The starting design is a 124-residue nanobody that sits across the helices and a strand of a bacterial target, Stage V sporulation protein S.

Target sequence: MDLIKVSATSRTSAVAGAIAGIFRERQSVNVQAIGASAVNQAVKALALARNYLAEDGYDVVGIPEFVDVEIDGNIRTAIRITVVQR

Starting nanobody: QVQLQESGGGLVQAGGSLRLSCATSTHLSNLFAVAWFRQAPGKEREFVAVLFISAGITDYANSVKNRFTISRDNAKNTVYLQMNSLKPEDTAVYYCAAVRKGGYYDFDESYYNWGQGTQVTVSS

A model of the two together, with the target as the first chain:
């Protein structure tokens, strides 16, 4: 499943476009963020992507979960949001 | 790696228009996104516009919104930046950047397939 990394400085409209593009091709995508500001950007981007995908006839939802990722030898806890059609 | 060639830069008076081209070495359907960035002397490179190829979705920096339009021609494997109502503040080297389709996308890193740049100079 494709993964989009979101940072605190990511543009929500750009992330939303990426979500919509991947979902149109694969009908699923993961969005991942570490830290409060990045999670805020990821959630906002998903809200905007839902508008794009509704125009295509999709009704998508995000399912958040904690995941541990290794960055430079250290374990960091991320939020991963799985985007699927309901 | 995808190769990118910008063209169409030049000198233009304020209020004028230019159309930049970004020719790619691959069919556009192999790309996830094509973006334009610009860098003025002594400043950091800044985002201008992006086109998500499969989605057909575009996004623009606030400073160029409603003046610049990103578009494409699939037959020519080319992405364009139409720049209208140009201001002296738009003077910069303009770079196109492309992201290949893949399983992992990091927007800060994903724009690193860069062209060589084309100079746009807007005189007052």
């Amino acid at each position: 499943m494709d993964l989009i990394k979101v940072s605190a400085t990511s543009r929500t409209s750009a992330v939303a476009g990426a979500i919509a593009g991947i979902f149109r091709e694969r009908q699923s995508v993961n969005v991942q963020a570490i830290g409060a500001s990045a999670v805020n950007q990821a959630v906002k981007a998903l809200a905007l992507a839902r508008n794009y995908l509704a125009e295509d006839g999709y009704d998508v939802v995000g399912i958040p979960e904690f995941v541990d990722v290794e960055i430079d030898g250290n374990i960091r806890t991320a939020i991963r949001i799985t985007v699927v059609q309901r | 790696q995808v190769q990118l060639q910008e063209s169409g830069g030049g000198l233009v008076q304020a209020g004028g228009s230019l159309r930049l081209s970004c020719a790619t070495s691959t069919h556009l359907s192999n790309l996830f996104a094509v973006a334009w960035f610009r860098q003025a002397p002594g400043k950091e490179r800044e985002f201008v516009a992006v086109l998500f190829i499969s989605a057909g979705i575009t996004d623009y920096a606030n400073s160029v919104k409603n003046r610049f339009t990103i578009s494409r021609d699939n037959a020519k494997n080319t992405v364009y930046l139409q720049m209208n109502s140009l201001k002296p503040e738009d003077t910069a080297v303009y770079y196109c950047a492309a992201v290949r389709k893949g399983g992992y996308y990091d927007f800060d890193e994903s724009y690193y397939n860069w062209g060589q740049g084309t100079q746009v100079t807007v005189s007052s």

All structures and effects described here come from computation, and none from experiment. Residues are numbered sequentially along each chain, not by an antibody scheme.

The binder's CDR3 runs along the target strand, with Gly103 and Tyr105 making backbone hydrogen bonds to target Leu3, and Tyr105 also to Lys5. Binder Phe107 lies against target Ile4, Ala14, Val15 and Ala18. Phe32 of CDR1 and Phe52 of CDR2 cover the target helix from Ala14 to Ile22. Salt bridges join binder Asp59, Lys101 and Asp106 to target Arg11, Glu25 and Lys5, respectively. Each trial is made from, and compared with, the best design so far, called the parent.

Trial 1 makes V99I+Y111N in CDR3, and the predicted effect is positive. Neither position holds a steady contact with the target before or after, and binder Asp106 loses its salt bridge to target Lys5, so the contacts do not explain the gain. Both changes are carried forward.

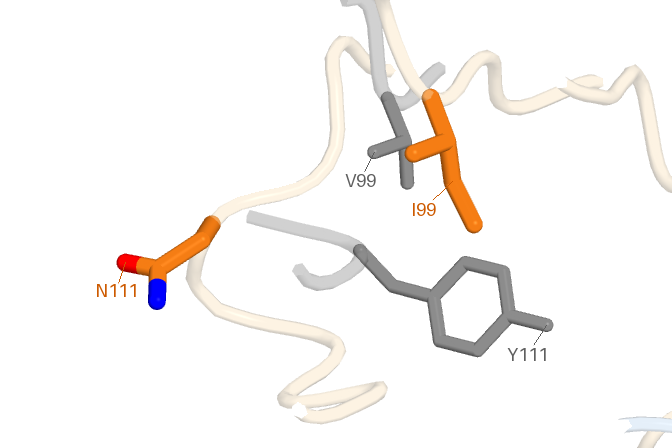
The V99I+Y111N changes, with old side chains in gray and new ones in orange; target residues, blue in close-ups, are too distant to be drawn here. In every panel, a dashed line is a polar contact in that particular model; some don't hold up in repeat predictions, and the text doesn't count them.

Trial 2, F52V+S54G in CDR2, ranks far lower. In the parent, Phe52 covers target Ala14, Gly17 and Ala18, while Ser54 hydrogen-bonds to target Glu25. The variant cannot be placed reliably on the target. Removing a ring and a hydroxyl together may leave the loop poorly supported, but the trial does not separate the two.

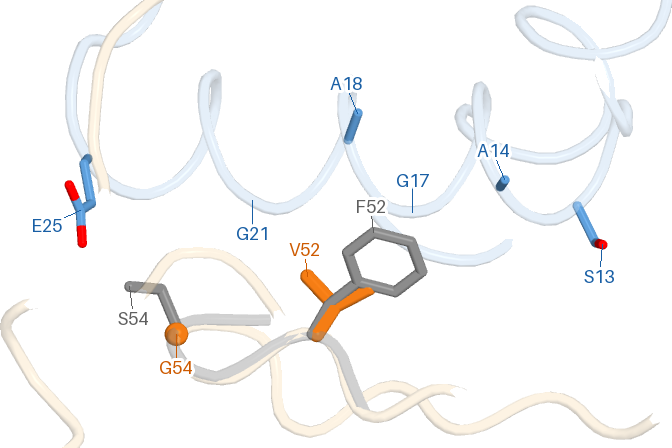
The F52V+S54G variant laid onto the earlier design's pose, beside target Ala14, Gly17, Ala18 and Glu25.

With F32I+F52V, trial 3 is predicted to bind far more tightly. Ile32 in CDR1 keeps the ring's contacts with target Ala18 and Ile22, while Val52 keeps Ala14 and Gly17 but gives up Ala18. Binder Ala55 trades a backbone hydrogen bond to target Arg24 for contact with Gly17, the backbone of binder Tyr60 bonds to target Arg11, and Tyr105 reaches target Asp2.

Smaller hydrophobic side chains may let the binder settle better on this flat stretch of alanine and glycine. F52V also appeared in trial 2, so its partner evidently matters. Both changes join the parent.

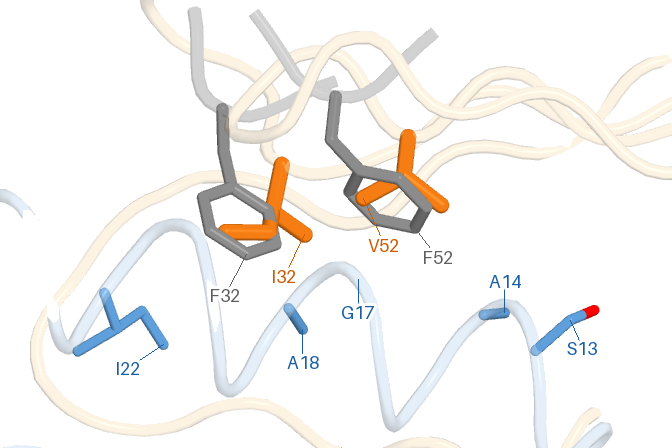
F32I+F52V beside target Ala14, Gly17, Ala18 and Ile22.

Trial 4 puts G102P+D108E into CDR3, with a strongly negative predicted effect. The parent's Gly102 grazes target Asp2 and its Asp108 rests on target Ser7, whereas the variant yields no dependable model of the complex. Proline could distort the approach to the strand pairing, although the longer acid may also contribute.

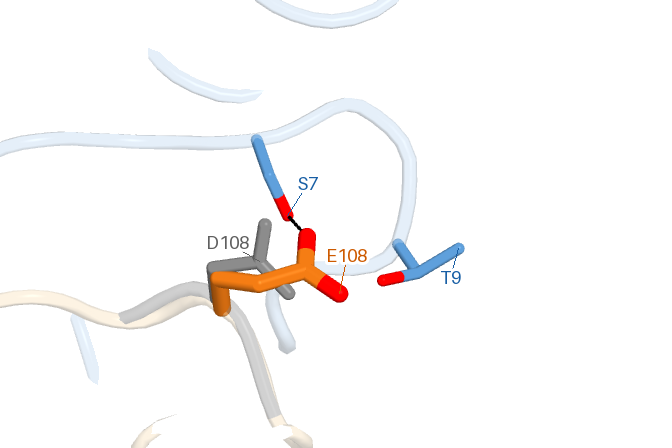
The D108E change with target Ser7 and Thr9.

Trial 5, V50H+I57V in CDR2, ranks about level with the parent. Val50 only brushes target Ser13 and Ala14, whereas histidine presses against both and hydrogen-bonds to Ser13. Position 57 stays in contact with target Tyr52. The gains may be offset elsewhere, since binder Ile32 leaves target Ile22, and Asp59 and Tyr60 lose their bonds to target Arg11. The parent is retained.

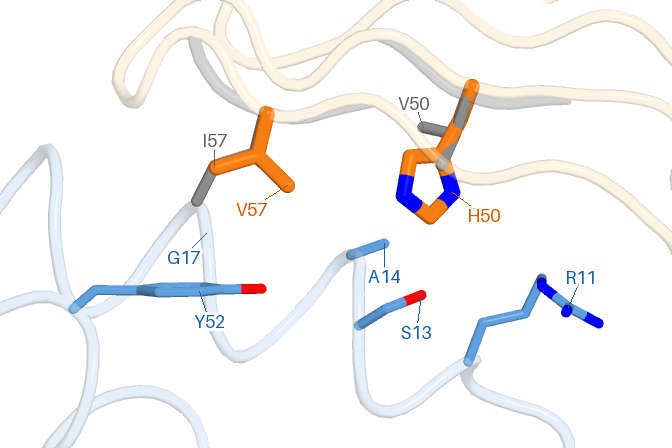
V50H+I57V with target Arg11, Ser13, Ala14 and Tyr52.

In trial 6, G102E is predicted to bind more weakly. The CDR3 glycine's faint contact with target Asp2 disappears, and glutamate finds no lasting partner. Repulsion from that aspartate is conceivable, as is a loss of the backbone freedom that glycine allows.

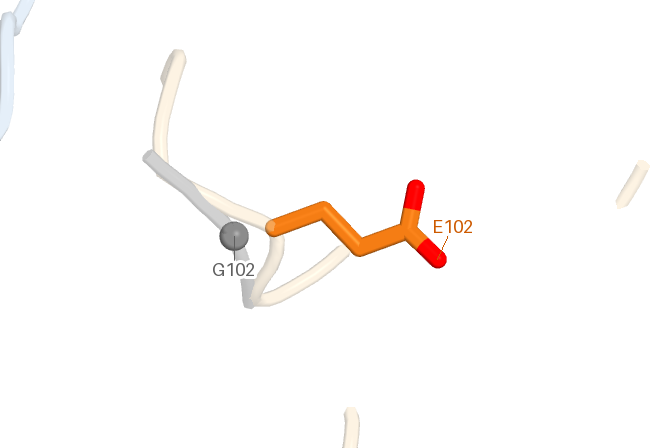
The G102E change, with no target residue near enough to draw.

Trial 7 tries G102Y, which ranks far lower. Tyrosine likewise loses the touch on target Asp2 and makes no stable contact, although binder Val50 now meets target Ala14. Charge cannot explain both results. A loop that needs glycine's small size or flexibility would fit glutamate, tyrosine and the earlier proline variant.

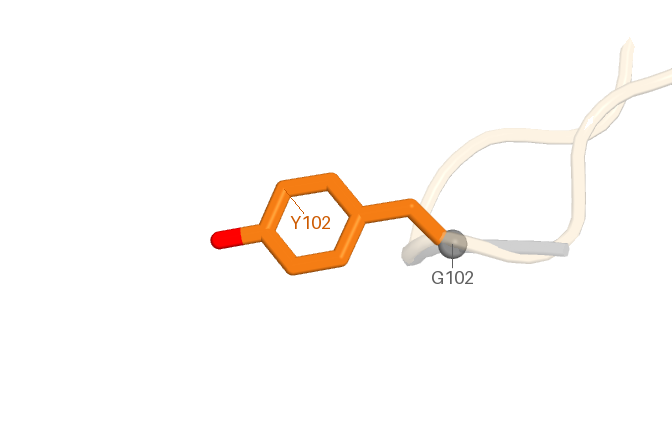
The G102Y change, with no target residue within drawing range.

The predicted effect of S54G+Y105F, trial 8, is strongly negative. In the current parent, Ser54 of CDR2 lies against target Gly21. Tyr105 of CDR3 contacts target Asp2, Ile4 and Ile22 while its backbone pairs with the strand. The variant has no trustworthy placement. Phenylalanine could in principle keep the ring and backbone contacts, and S54G recurs from trial 2, which casts suspicion on the glycine without isolating it.

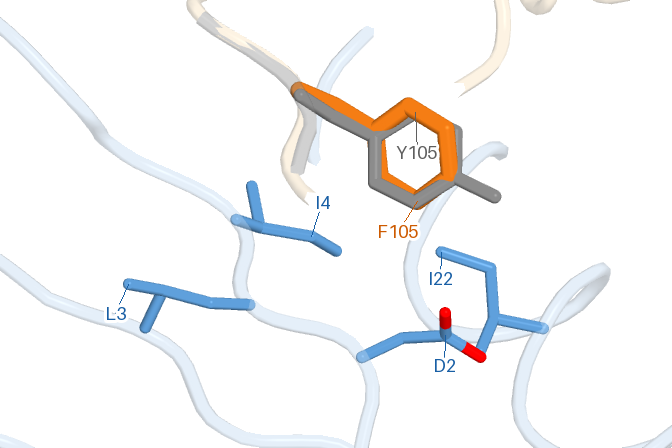
The Y105F change among target Asp2, Leu3, Ile4 and Ile22.

Trial 9 makes S54R alone and is predicted to bind much more weakly. Arginine exchanges serine's contact with target Gly21 for packing and a salt bridge with Glu25. Meanwhile binder Ile32 loses target Ile22, and the bridge from Asp106 to target Lys5, present again in this parent, breaks. Serine may be the size that fits against the helix, with arginine too bulky and glycine offering too little.

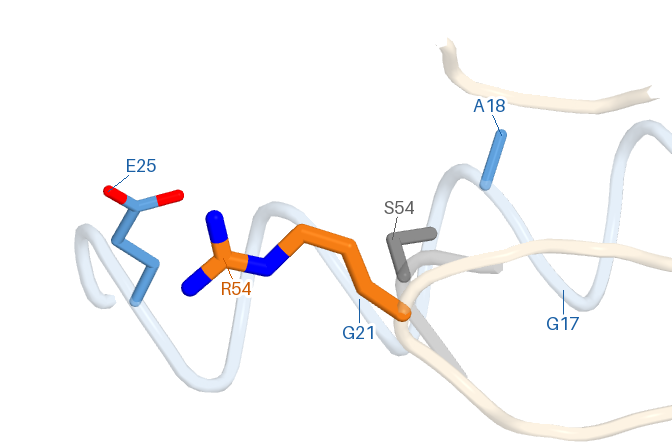
S54R beside target Gly17, Ala18, Gly21 and Glu25.

Trial 10, D59E in CDR2, ranks far below the parent. Aspartate bridges to target Arg11 and both touches and hydrogen-bonds to Ser13, whereas glutamate merely skims Ser13. Binder Tyr60 also loses its bond to Arg11, and Ile32 its contact with target Ile22. The charge is unchanged, so side-chain length is the likely problem.

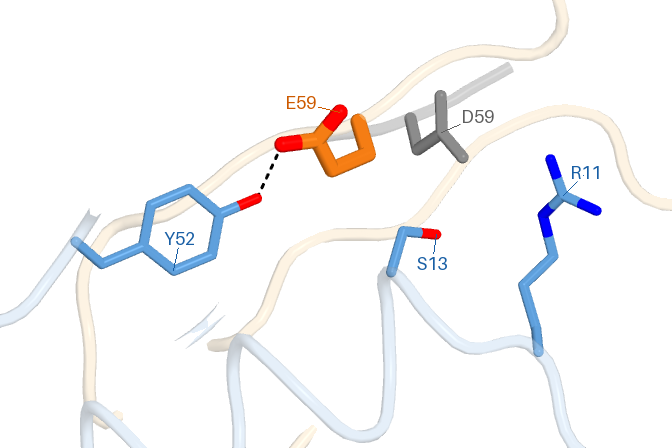
D59E with target Arg11, Ser13 and Tyr52.

For D108L in trial 11, the predicted effect is large and negative. Leucine keeps this CDR3 position against target Ser7, the backbone of binder Phe107 gains a hydrogen bond to that serine, and Val50 gains contact with target Ala14. However, binder Asp106 loses its bridge to target Lys5. A short polar residue may suit this target loop better, which would also fit the earlier glutamate variant.

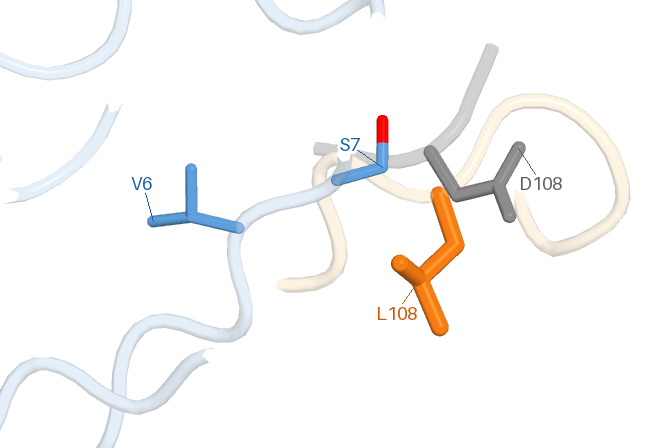
D108L next to target Val6 and Ser7.

Trial 12 combines D59E+G103D and is predicted to bind far more weakly. Glu59 holds target Ser13 this time, but the bonds from binder positions 59 and 60 to target Arg11 are again missing. In CDR3, Asp103 loses glycine's backbone hydrogen bond to target Leu3 and only grazes Asp2 and Leu3. Since D59E is very costly alone, the share of G103D is uncertain.

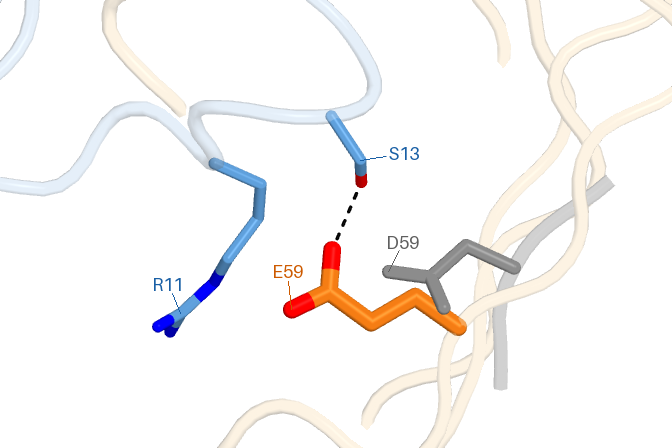
The D59E change beside target Arg11 and Ser13.

E109T, in trial 13, ranks much lower. Glutamate and threonine at this CDR3 position both make only marginal contact with target Thr9, so the contacts leave the large drop unexplained.

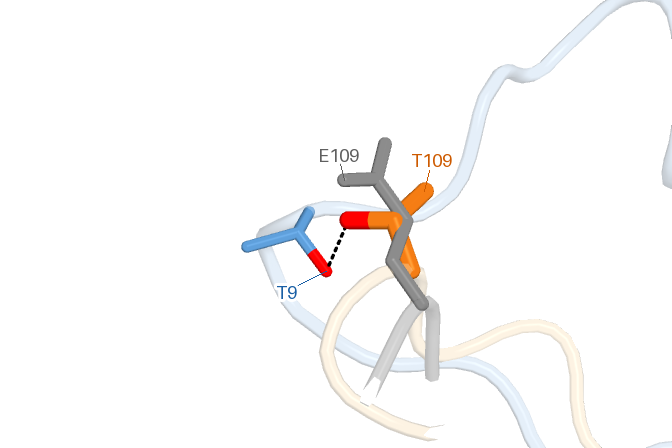
E109T near target Thr9.

Trial 14 introduces Y105L+D106S in CDR3, and the predicted effect is strongly negative. The pair removes the ring lying on target Asp2, Ile4 and Ile22, along with the charge that pairs with target Lys5. No reliable bound arrangement emerges. Either side chain might help hold the backbone against the target strand.

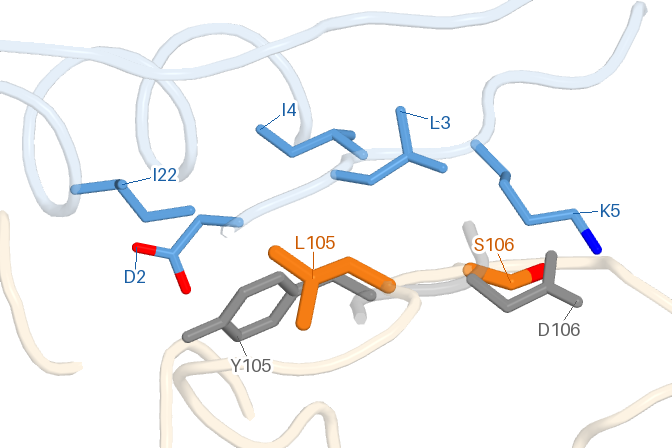
Y105L+D106S with target Asp2, Leu3, Ile4, Lys5 and Ile22.

With I32N in CDR1, trial 15 is predicted to bind much more weakly. Isoleucine covers target Ala18 and Ile22, and the asparagine variant cannot be positioned with confidence. The two side chains are broadly similar in size, which points to polarity: this nonpolar patch offers an amide little in return for the water it must shed.

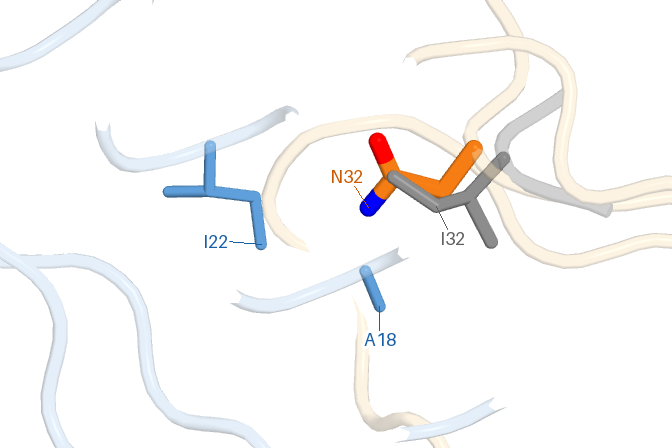
I32N facing target Ala18 and Ile22.

Trial 16, S54G+D106G, ranks far lower. In CDR2, serine's packing against target Gly21 dwindles to light contact with Gly21 and Arg24. In CDR3, the salt bridge to target Lys5 becomes a faint touch. Binder Phe107 also loses a backbone hydrogen bond to target Ser10, and Asp108 leaves target Ser7. The glycines may loosen both loops, though their separate costs are unknown.

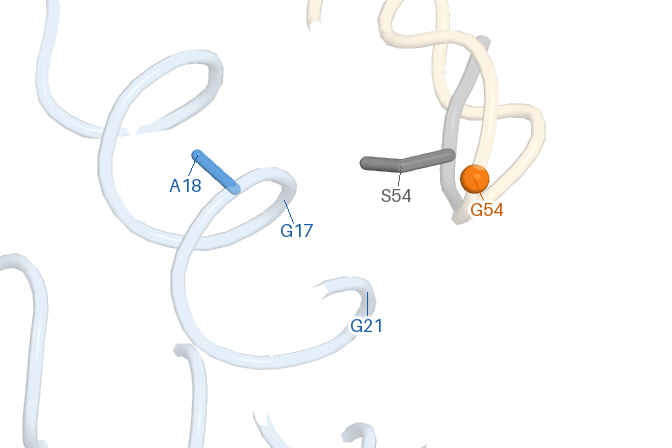
The S54G change beside target Gly17, Ala18 and Gly21.

Trial 17 makes F107L+E109D in CDR3, with a large negative predicted effect. Leucine keeps target Ala14 and Val15 but loses phenylalanine's contacts with Ile4 and Ala18 and its backbone bonds to Lys5 and Ser10. Asp109 no longer grazes target Thr9, while binder Tyr60 and Asp108 lose their links to target Arg11 and Ser7. The ring seems needed to span strand and helix, but position 109 was sensitive by itself in trial 13 and may share the blame.

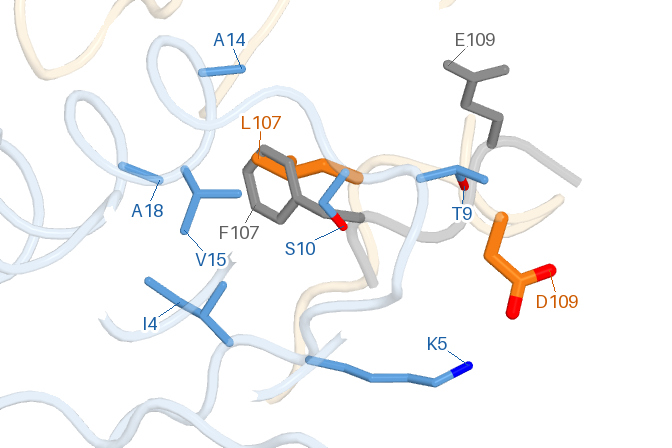
F107L+E109D with target Ile4, Thr9, Ala14, Val15 and Ala18.

Trial 18, A33L in CDR1, ranks higher. Alanine has no steady contact, while leucine just reaches target Ala14. Binder Glu109 gains a salt bridge to target Arg11 as Asp59 and Tyr60 lose their bonds to it, and Val52 leaves Ala14. With so light a direct contact, the benefit may come from this rearrangement. The change is kept.

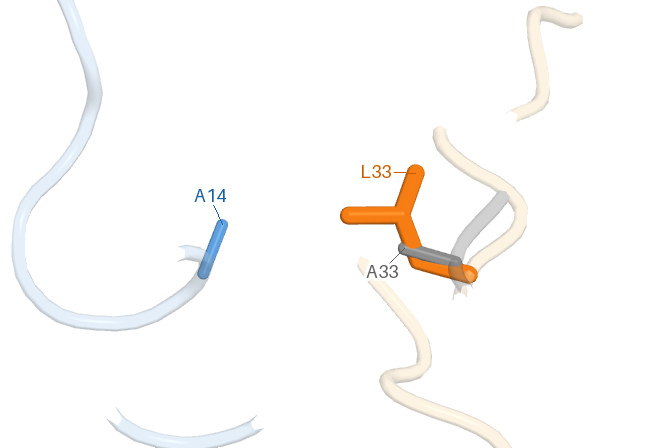
A33L beside target Ala14.

The best design overall is that of trial 18, carrying F32I+A33L+F52V+V99I+Y111N. It ranks far higher than the start, and its interface is predicted with confidence.

Final nanobody: QVQLQESGGGLVQAGGSLRLSCATSTHLSNLILVAWFRQAPGKEREFVAVLVISAGITDYANSVKNRFTISRDNAKNTVYLQMNSLKPEDTAVYYCAAIRKGGYYDFDESNYNWGQGTQVTVSS

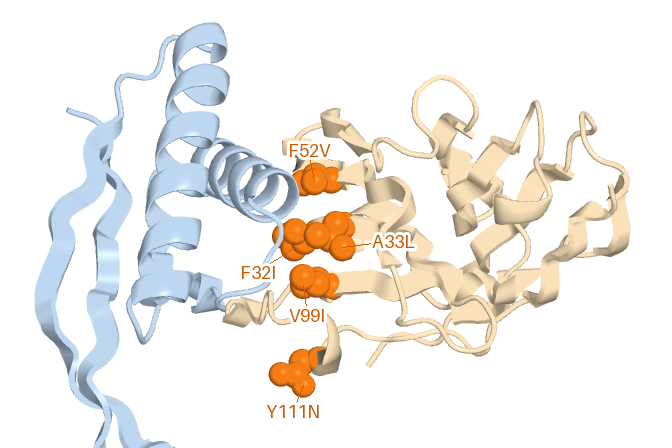
The whole final complex, with the target in pale blue, the binder in pale orange and side chains that differ from the start as orange spheres.

Against this target, the predictions favor a CDR3 that pairs with the strand from Leu3 to Lys5 through the backbones of binder Gly103, Tyr105 and Phe107. They favor keeping the aromatic side chains at 105 and 107, which reach both strand and helix, although those were changed only in pairs. On the helix, they favor medium-sized aliphatic residues: binder Ile32 together with Val52, and Leu33 alongside. Small Ser54 suits the spot against target Gly21.

Around that core, the favored design pairs binder Lys101, Asp106 and Glu109 with target Glu25, Lys5 and Arg11, and sets short aspartates at binder 59 and 108 against target Ser13 and Ser7. The predictions argue against replacing binder Gly102, making 32 polar, enlarging 54, lengthening 59, putting leucine at 108 or shortening 109. Every pair containing Gly54 also ranks far lower. A new salt bridge or hydrogen bond does not by itself raise predicted affinity, so each change is best judged by what happens across the whole interface.